# Interface edits in a minibinder against a Jiangella anatolica nuclease toxin domain

The binder covers a target surface made of polar strand residues and several loops, one rich in lysine and arginine and another in aromatic side chains. The target is an HNH/Endo VII superfamily nuclease toxins domain-containing protein from Jiangella anatolica, possibly a single domain of it. Structures and outcomes alike come from prediction, and no binding is measured.

Target sequence: MCGTPAPNLTPEGAGRSGAFNQAKRDSGVPTSMSPSRVLPNVNKRDKVQPGRRYEWDLPSAGGGTRTVVIRDDSKGHFWGPGNSQNRGPHFNTQDGGHYDY

Starting binder, 79 residues: SLRRRAIRALEEIAREEDDDEIAIGARMAAEAVRRLDRMAKYMMQDLLDYLSLDPEVESLLREVIRIYRSSDYRRRLAQ

Here is the predicted structure of the unmutated complex.
Amino acid sequence: MCGTPAPNLTPEGAGRSGAFNQAKRDSGVPTSMSPSRVLPNVNKRDKVQPGRRYEWDLPSAGGGTRTVVIRDDSKGHFWGPGNSQNRGPHFNTQDGGHYDY
Amino acid sequence: SLRRRAIRALEEIAREEDDDEIAIGARMAAEAVRRLDRMAKYMMQDLLDYLSLDPEVESLLREVIRIYRSSDYRRRLAQ
Repeated sequence: MCGTPAPNLTPEGAGRSGAFNQAKRDSGVPTSMSPSRVLPNVNKRDKVQPGRRYEWDLPSAGGGTRTVVIRDDSKGHFWGPGNSQNRGPHFNTQDGGHYDY
Repeated sequence: SLRRRAIRALEEIAREEDDDEIAIGARMAAEAVRRLDRMAKYMMQDLLDYLSLDPEVESLLREVIRIYRSSDYRRRLAQ
């Protein structure tokens, strides 16, 4: 039933800002760059979920722009007492990285 | 049956959701309902906190959660 949760990619001791900066680095976003947009976390049915979505519009190698997304899942998940998939607040990257804070 | 309908709904959520944590949670919930495991109620509640589902699906999951709170839930869901 329970599997191993996704590994935490936040540097030890880094806190929320360190988690965010590591997510940016791993996503190719300069850590000094402010988001192009900060949005509600909206699913594909346009329904609001807990947390926020940060977006950056970056140049694409082929011309035009590409959008990098980091999600802030500020609620986390509780699947029941003792569940190995329980997780506190964290950021998610498009490639599936998890950055606990 | 409520049980079978809930399992189908949860498996559909698992197939449709891009968020890996949600998909895993929905899959766990479907298996928990299949086994009549009381932990299913926590899993379904977390999904309801994150997802705005079709009203019929939402009502179905909330009804199954309500049954899980009763002492005879195994009998009521065992079809």

Residues belong to the binder unless assigned to the target. Each mutant is made from, and compared with, the parent sequence, meaning the best design so far.

Mutant 1. Met28Gln + Met43Trp is predicted to bind far worse. Both methionines lie against target Trp79, Met28 from helix 2 and Met43 from helix 3. The mutant has no reliable placement, perhaps because a polar amide and a bulky indole fit poorly around that ring.

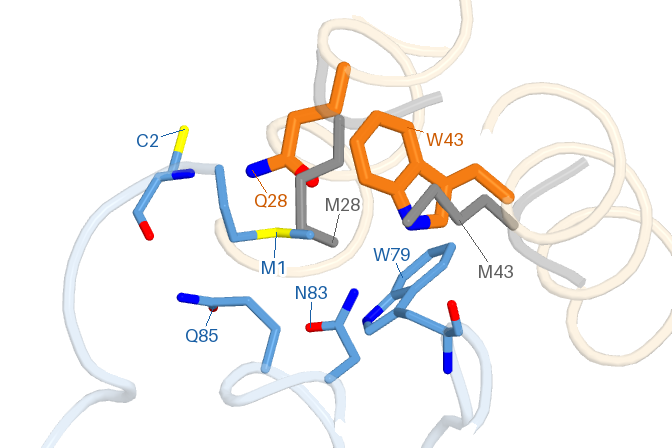
Met28Gln + Met43Trp near target Trp79, Asn83 and Gln85, with old side chains gray, new ones orange and target residues blue. In every panel, a dashed line is a polar contact in that particular model; the description keeps to bonds found in a majority of the models.

Mutant 2. With Glu16Asn + Met28Trp + Met39Arg, predicted affinity falls sharply. Originally, Glu16 pairs with target Arg45, Met28 meets target Trp79 and Met39 rests on target Pro81. The new complex is too uncertain to interpret, though crowding at position 28 is one possibility.

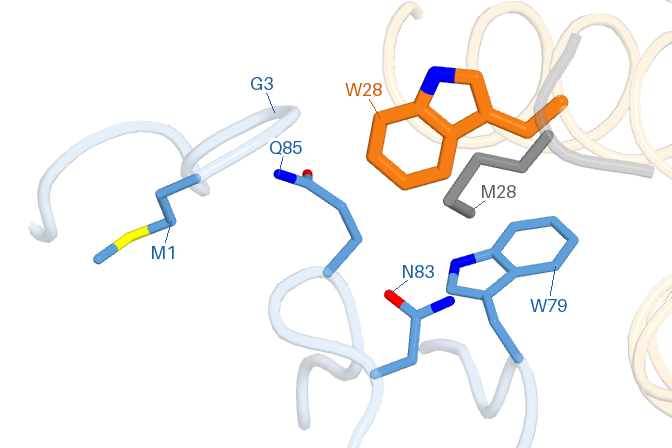
Met28Trp beside target Trp79, Asn83 and Gln85.

Mutant 3. Tyr42Arg + Asp46Thr sends computed binding far down. In helix 3, Tyr42 covers target Phe78, Gly80 and Pro81, while Asp46 pairs with target Lys75 and hydrogen-bonds to target His77. No dependable arrangement emerges, and either edit could be responsible.

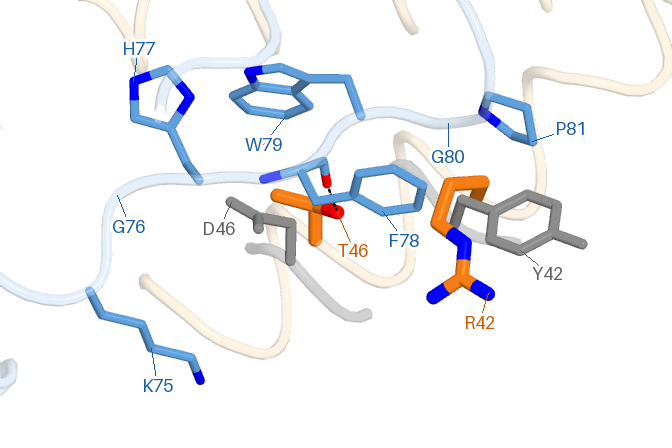
Tyr42Arg + Asp46Thr along the target loop from Lys75 to Pro81.

Mutant 4. For Glu16Ser + Arg35Glu, predicted binding is essentially unchanged, and neither edit is kept. Ser16, in helix 1, loses the salt bridge to target Arg45 but retains the backbone hydrogen bond to target Lys44, suggesting that the bridge is dispensable. Position 35 has no steady contact before or after.

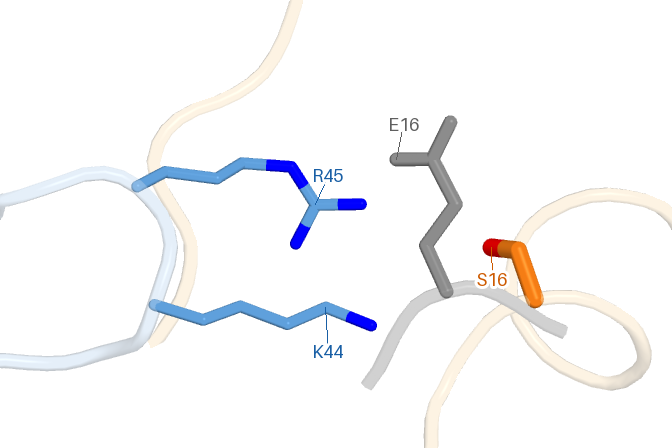
Glu16Ser with target Lys44 and Arg45.

Mutant 5. Tyr42Arg + Ser52Leu is expected to be a much weaker binder. It replaces the ring lying on target Pro81 and a loop serine touching target Lys47, and cannot be placed reliably. A second large loss with Arg42 casts suspicion on that edit without isolating it.

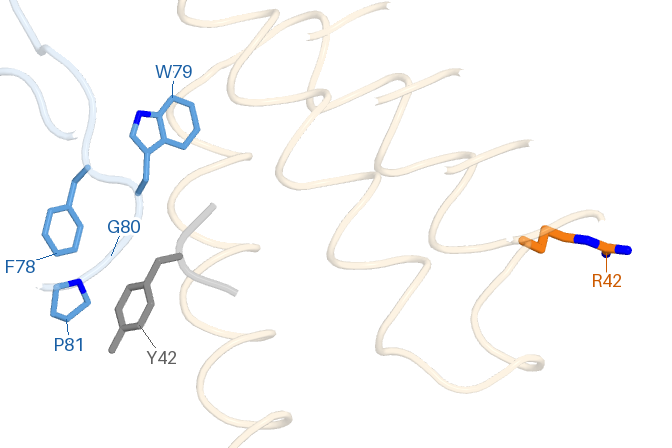
Tyr42Arg laid onto the earlier design's pose, by target Phe78 to Pro81.

Mutant 6. Predicted binding of Glu21Gln + Met28Leu + Leu53Phe is greatly reduced. Glu21, in helix 2, hydrogen-bonds to target strand residues His90, Asn92 and His98, whereas Leu53 has no steady partner. The new contacts are unresolved; neutralizing Glu21 or placing a branched side chain beside target Trp79 may be the cause.

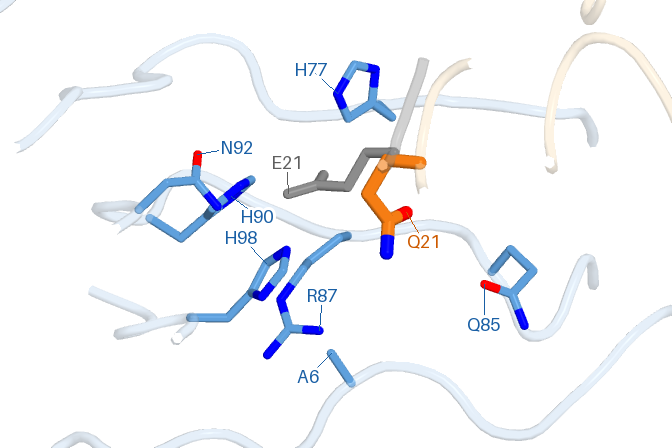
Glu21Gln among target His77, His90, Asn92 and His98.

Mutant 7. With Asp18Leu + Glu21Ile, computed binding goes down steeply. Loop residue Asp18 only grazes target Lys44, but Glu21 makes side-chain hydrogen bonds that isoleucine cannot. That loss seems the likelier explanation, although the mutant's placement is uncertain.

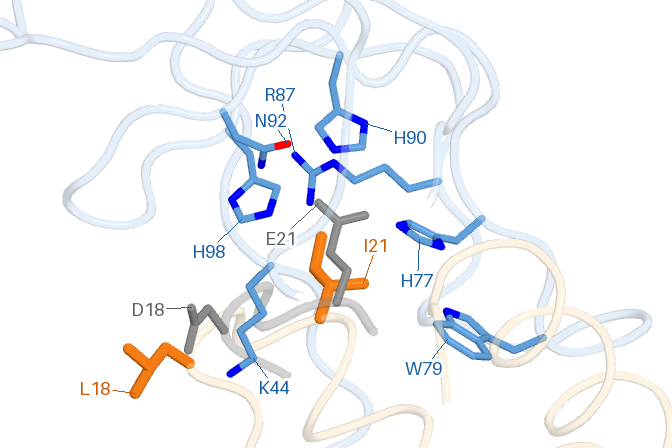
Asp18Leu + Glu21Ile with target Lys44, His77, His90 and His98.

Mutant 8. Asp20Pro + Glu21Gln is predicted to bind worse. Gln21 still touches target His77 and bonds to target His90, but loses the bonds to target Asn92 and His98. These partners may prefer a carboxylate to an amide. Pro20, which gives up a marginal contact with target His98, may also contribute.

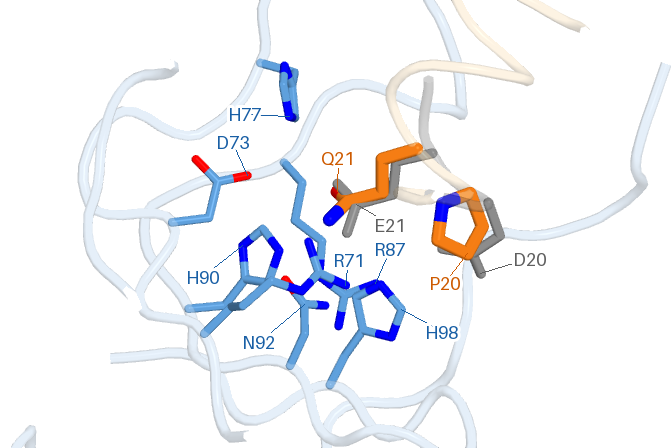
Asp20Pro + Glu21Gln near target His90, Asn92 and His98.

Mutant 9. For Asp46Pro + Leu47Phe + Ser52Asp, predicted affinity falls a long way. Asp46 and Leu47 both contact target Trp79 in the parent sequence. Proline may distort helix 3 and phenylalanine may crowd the ring, but there is no trustworthy complex in which to check either idea.

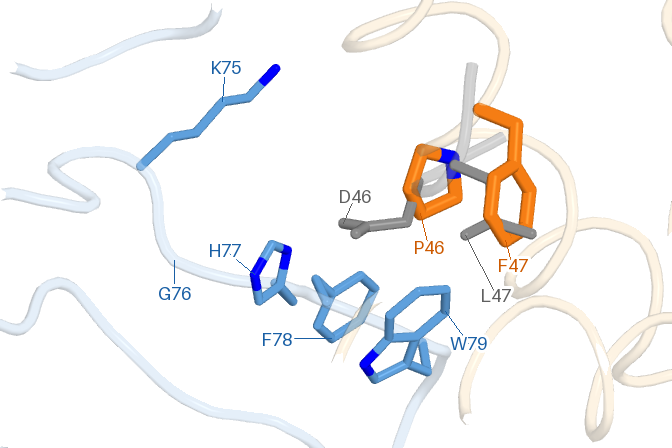
Asp46Pro + Leu47Phe beside target Lys75 to Trp79.

Mutant 10. Asp19Leu + Glu21Leu is expected to be a far weaker binder. Leucine can reproduce neither the salt bridge from loop residue Asp19 to target Arg71 nor the hydrogen bonds of Glu21. The binder finds no settled position, consistent with hydrocarbon being a poor match for these polar strands.

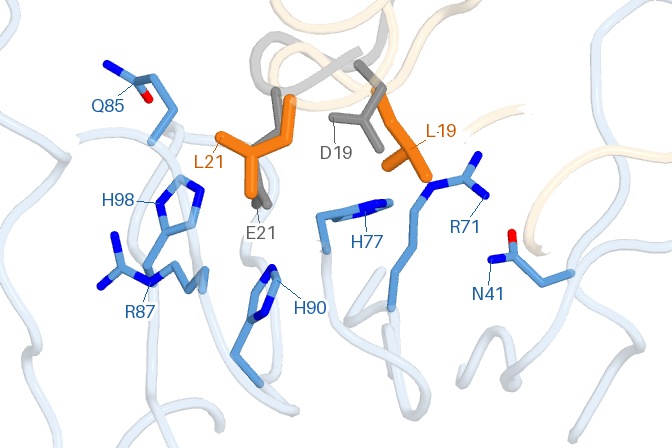
Asp19Leu + Glu21Leu with target Arg71, His90 and His98.

Mutant 11. Glu17Lys + Leu47Met + Asp49Asn greatly reduces predicted binding. Beforehand, Glu17 brushes target Lys44, Leu47 meets target Trp79 and Asp49 pairs with target Lys75. Making the binder more positive near these lysines may be unfavorable, though the mutant's contacts cannot be assigned.

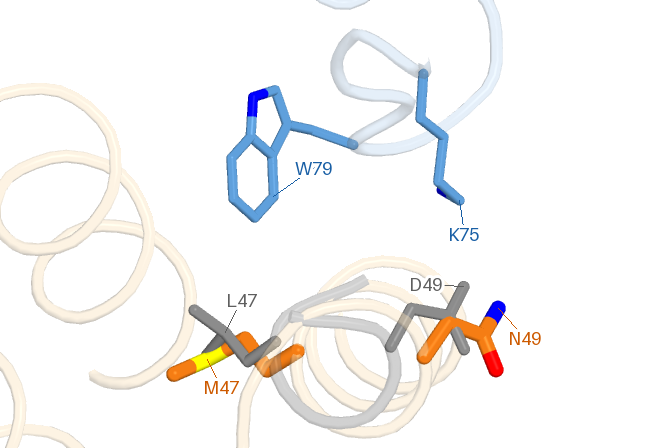
Leu47Met + Asp49Asn laid onto the earlier design's pose, by target Lys75 and Trp79.

Mutant 12. With Glu16Asp + Leu47Val, computed binding goes down. Asp16 loses the bridge to target Arg45, and the shorter Val47 scarcely reaches target Trp79. Because mutant 4 tolerates losing the same bridge, looser packing at position 47 is the more plausible cause.

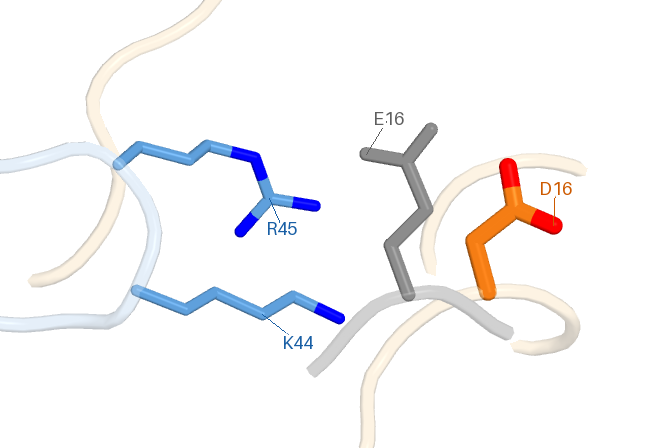
Glu16Asp next to target Lys44 and Arg45.

Mutant 13. Gly25Phe + Met39Leu is predicted to bind much worse. Gly25, in helix 2, lightly touches target Trp79, and Met39 lies on target Pro81. The mutant's binding mode is unclear, but a phenyl ring may fill space that glycine leaves for the target tryptophan.

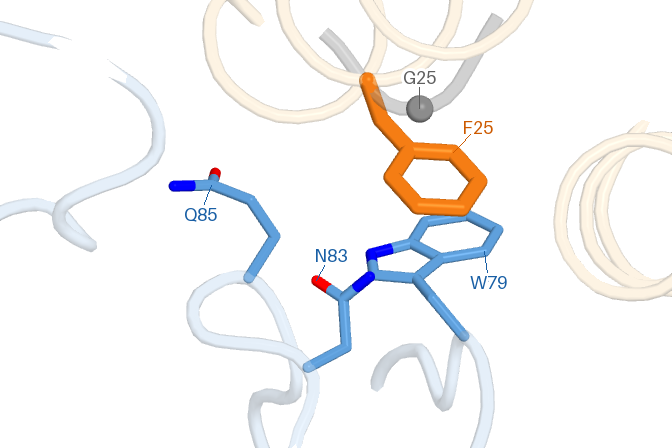
Gly25Phe near target Trp79, Asn83 and Gln85.

Mutant 14. For Glu16Thr + Gly25Ile, predicted affinity falls heavily. Threonine cannot form the salt bridge to target Arg45, and isoleucine adds bulk by target Trp79; no convincing complex results. Since serine is tolerated at position 16, this and mutant 13 point toward limited room at position 25.

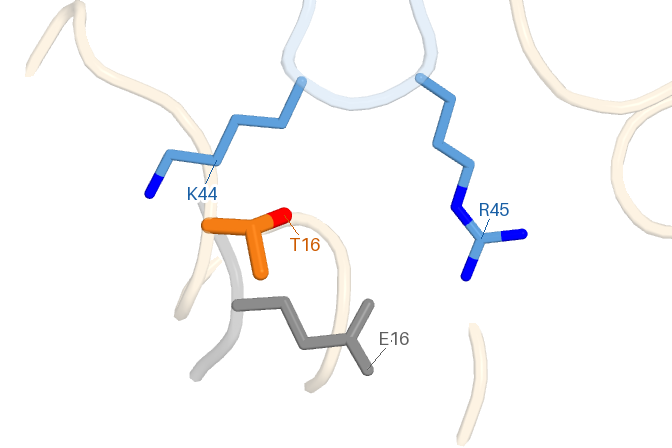
Glu16Thr beside target Lys44 and Arg45.

Mutant 15. Asp46Gly + Tyr50Asp + Ser52Asp is expected to be a weaker binder. Gly46 only skims target Phe78 and Trp79, and the salt bridges to target Lys75 disappear. Asp50 hydrogen-bonds to target His77 but lacks the tyrosine's broad packing. A new backbone bond from Asp52 to target Arg45 apparently does not compensate.

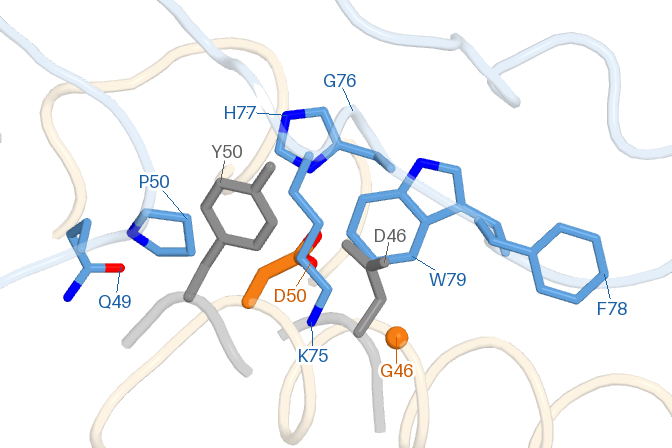
Asp46Gly + Tyr50Asp with target Gln49, Pro50 and Lys75 to Trp79.

Mutant 16. With Glu21Asp + Asp46His, predicted affinity rises, and this mutant becomes the parent sequence. Asp21 lies against target His77 and His98 and bonds to the latter, losing the bonds to target His90 and Asn92. His46 keeps the hydrogen bond to target His77 and the packing on target Phe78 and Trp79, while Ile22 now reaches target Trp79. The bridges to target Lys75 vanish, so they appear unnecessary. A shorter acid and a polar ring may seat the helices better, but their contributions cannot be separated.

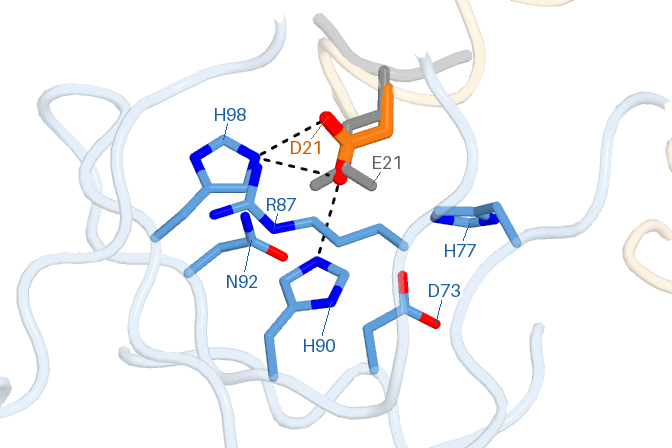
Glu21Asp among target Asp73, His77, His90 and His98.

Mutant 17. Met44Leu + Tyr50Gln + Ser52Gly is predicted to bind better and is carried forward. Gln50 trades the tyrosine's packing for hydrogen bonds to target Asn43 and Gln49, and Leu51 and Leu53 settle against target Arg45. Gly52 makes only light contact, but its flexibility may permit this rearrangement. Position 44 has no steady partner in either design.

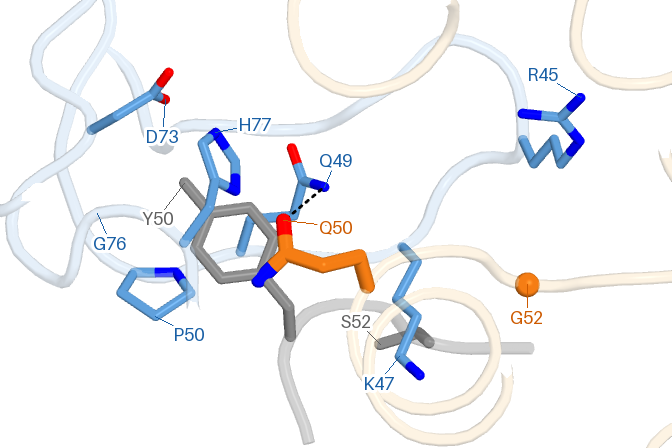
Tyr50Gln + Ser52Gly near target Arg45, Lys47, Gln49 and Pro50.

Mutant 18. Glu16Asn + Met43Arg leaves predicted binding about level, so the parent sequence stays. Asn16 preserves the backbone bond to target Lys44. Arg43 still lies along target Trp79 and adds a hydrogen bond to its backbone, suggesting that arginine's aliphatic stem can stand in for methionine.

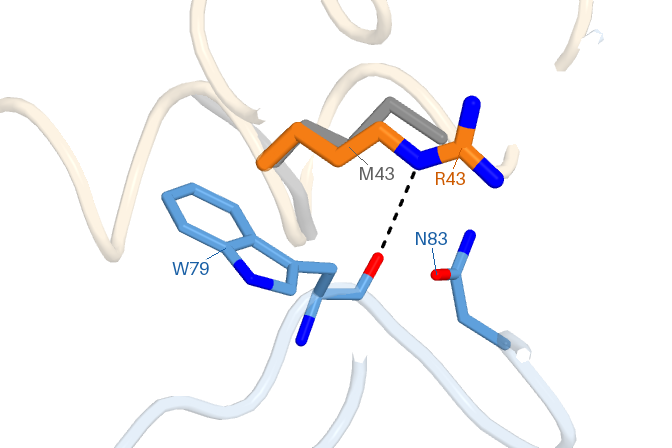
Met43Arg with target Trp79 and Asn83.

Mutant 19. With Arg35Thr + Leu48Ala, computed binding goes up, and both edits are kept. Neither Thr35 in helix 2 nor Ala48 in helix 3 steadily touches the target. The backbone bond from position 48 to target Lys47 is lost, as is some hydrogen bonding by Gln50. The contacts do not explain the gain.

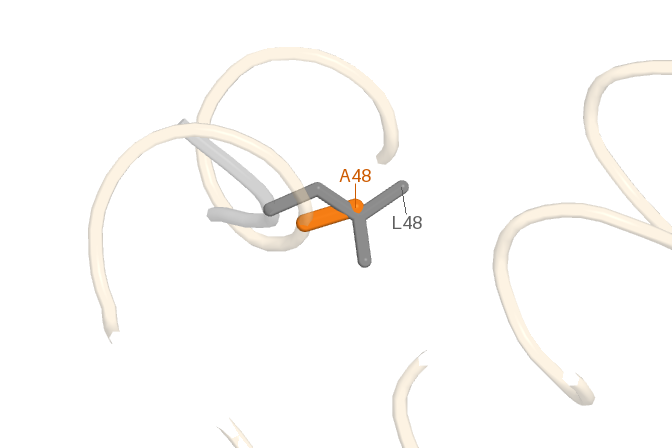
Leu48Ala, with no target residue close enough to draw.

Mutant 19 is the best design overall. It carries Glu21Asp + Arg35Thr + Met44Leu + Asp46His + Leu48Ala + Tyr50Gln + Ser52Gly, has a confidently modelled interface, and is predicted to bind far better than the starting binder.

Final sequence: SLRRRAIRALEEIAREEDDDDIAIGARMAAEAVRTLDRMAKYMLQHLADQLGLDPEVESLLREVIRIYRSSDYRRRLAQ

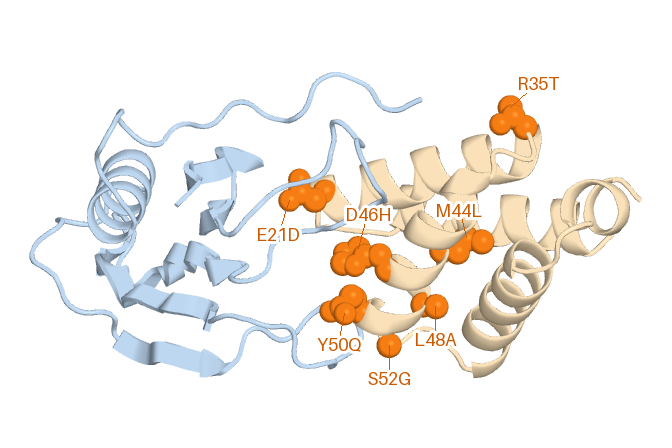
The final complex, with the target pale blue, the binder pale orange and side chains that differ from the start as orange spheres.

The predictions favor a binder that fits closely around target Trp79, using Ile22, Met28, Met43, His46 and Leu47. Methionine suits position 28, a long flexible side chain position 43, and leucine position 47. Position 46 does well with a residue that both packs and hydrogen-bonds to target His77, while Tyr42 covers target Gly80 and Pro81. Bulk at Gly25, replacement of Met28, arginine at 42 and proline at 46 all accompany large predicted losses and seem best avoided, although none is tested alone.

At the target strands, the predictions favor acids: Asp19 for target Arg71, and a carboxylate at position 21 for target His90 and His98. Every mutant with an amide or hydrocarbon at 21 is predicted to bind worse. At the target's basic loop, the favored arrangement combines backbone hydrogen bonds from positions 16, 50 and 51 with glycine at 52, while Leu51, Leu53 and a salt bridge from Glu17 engage target Arg45. An acid at position 16 and salt bridges to target Lys75 appear optional.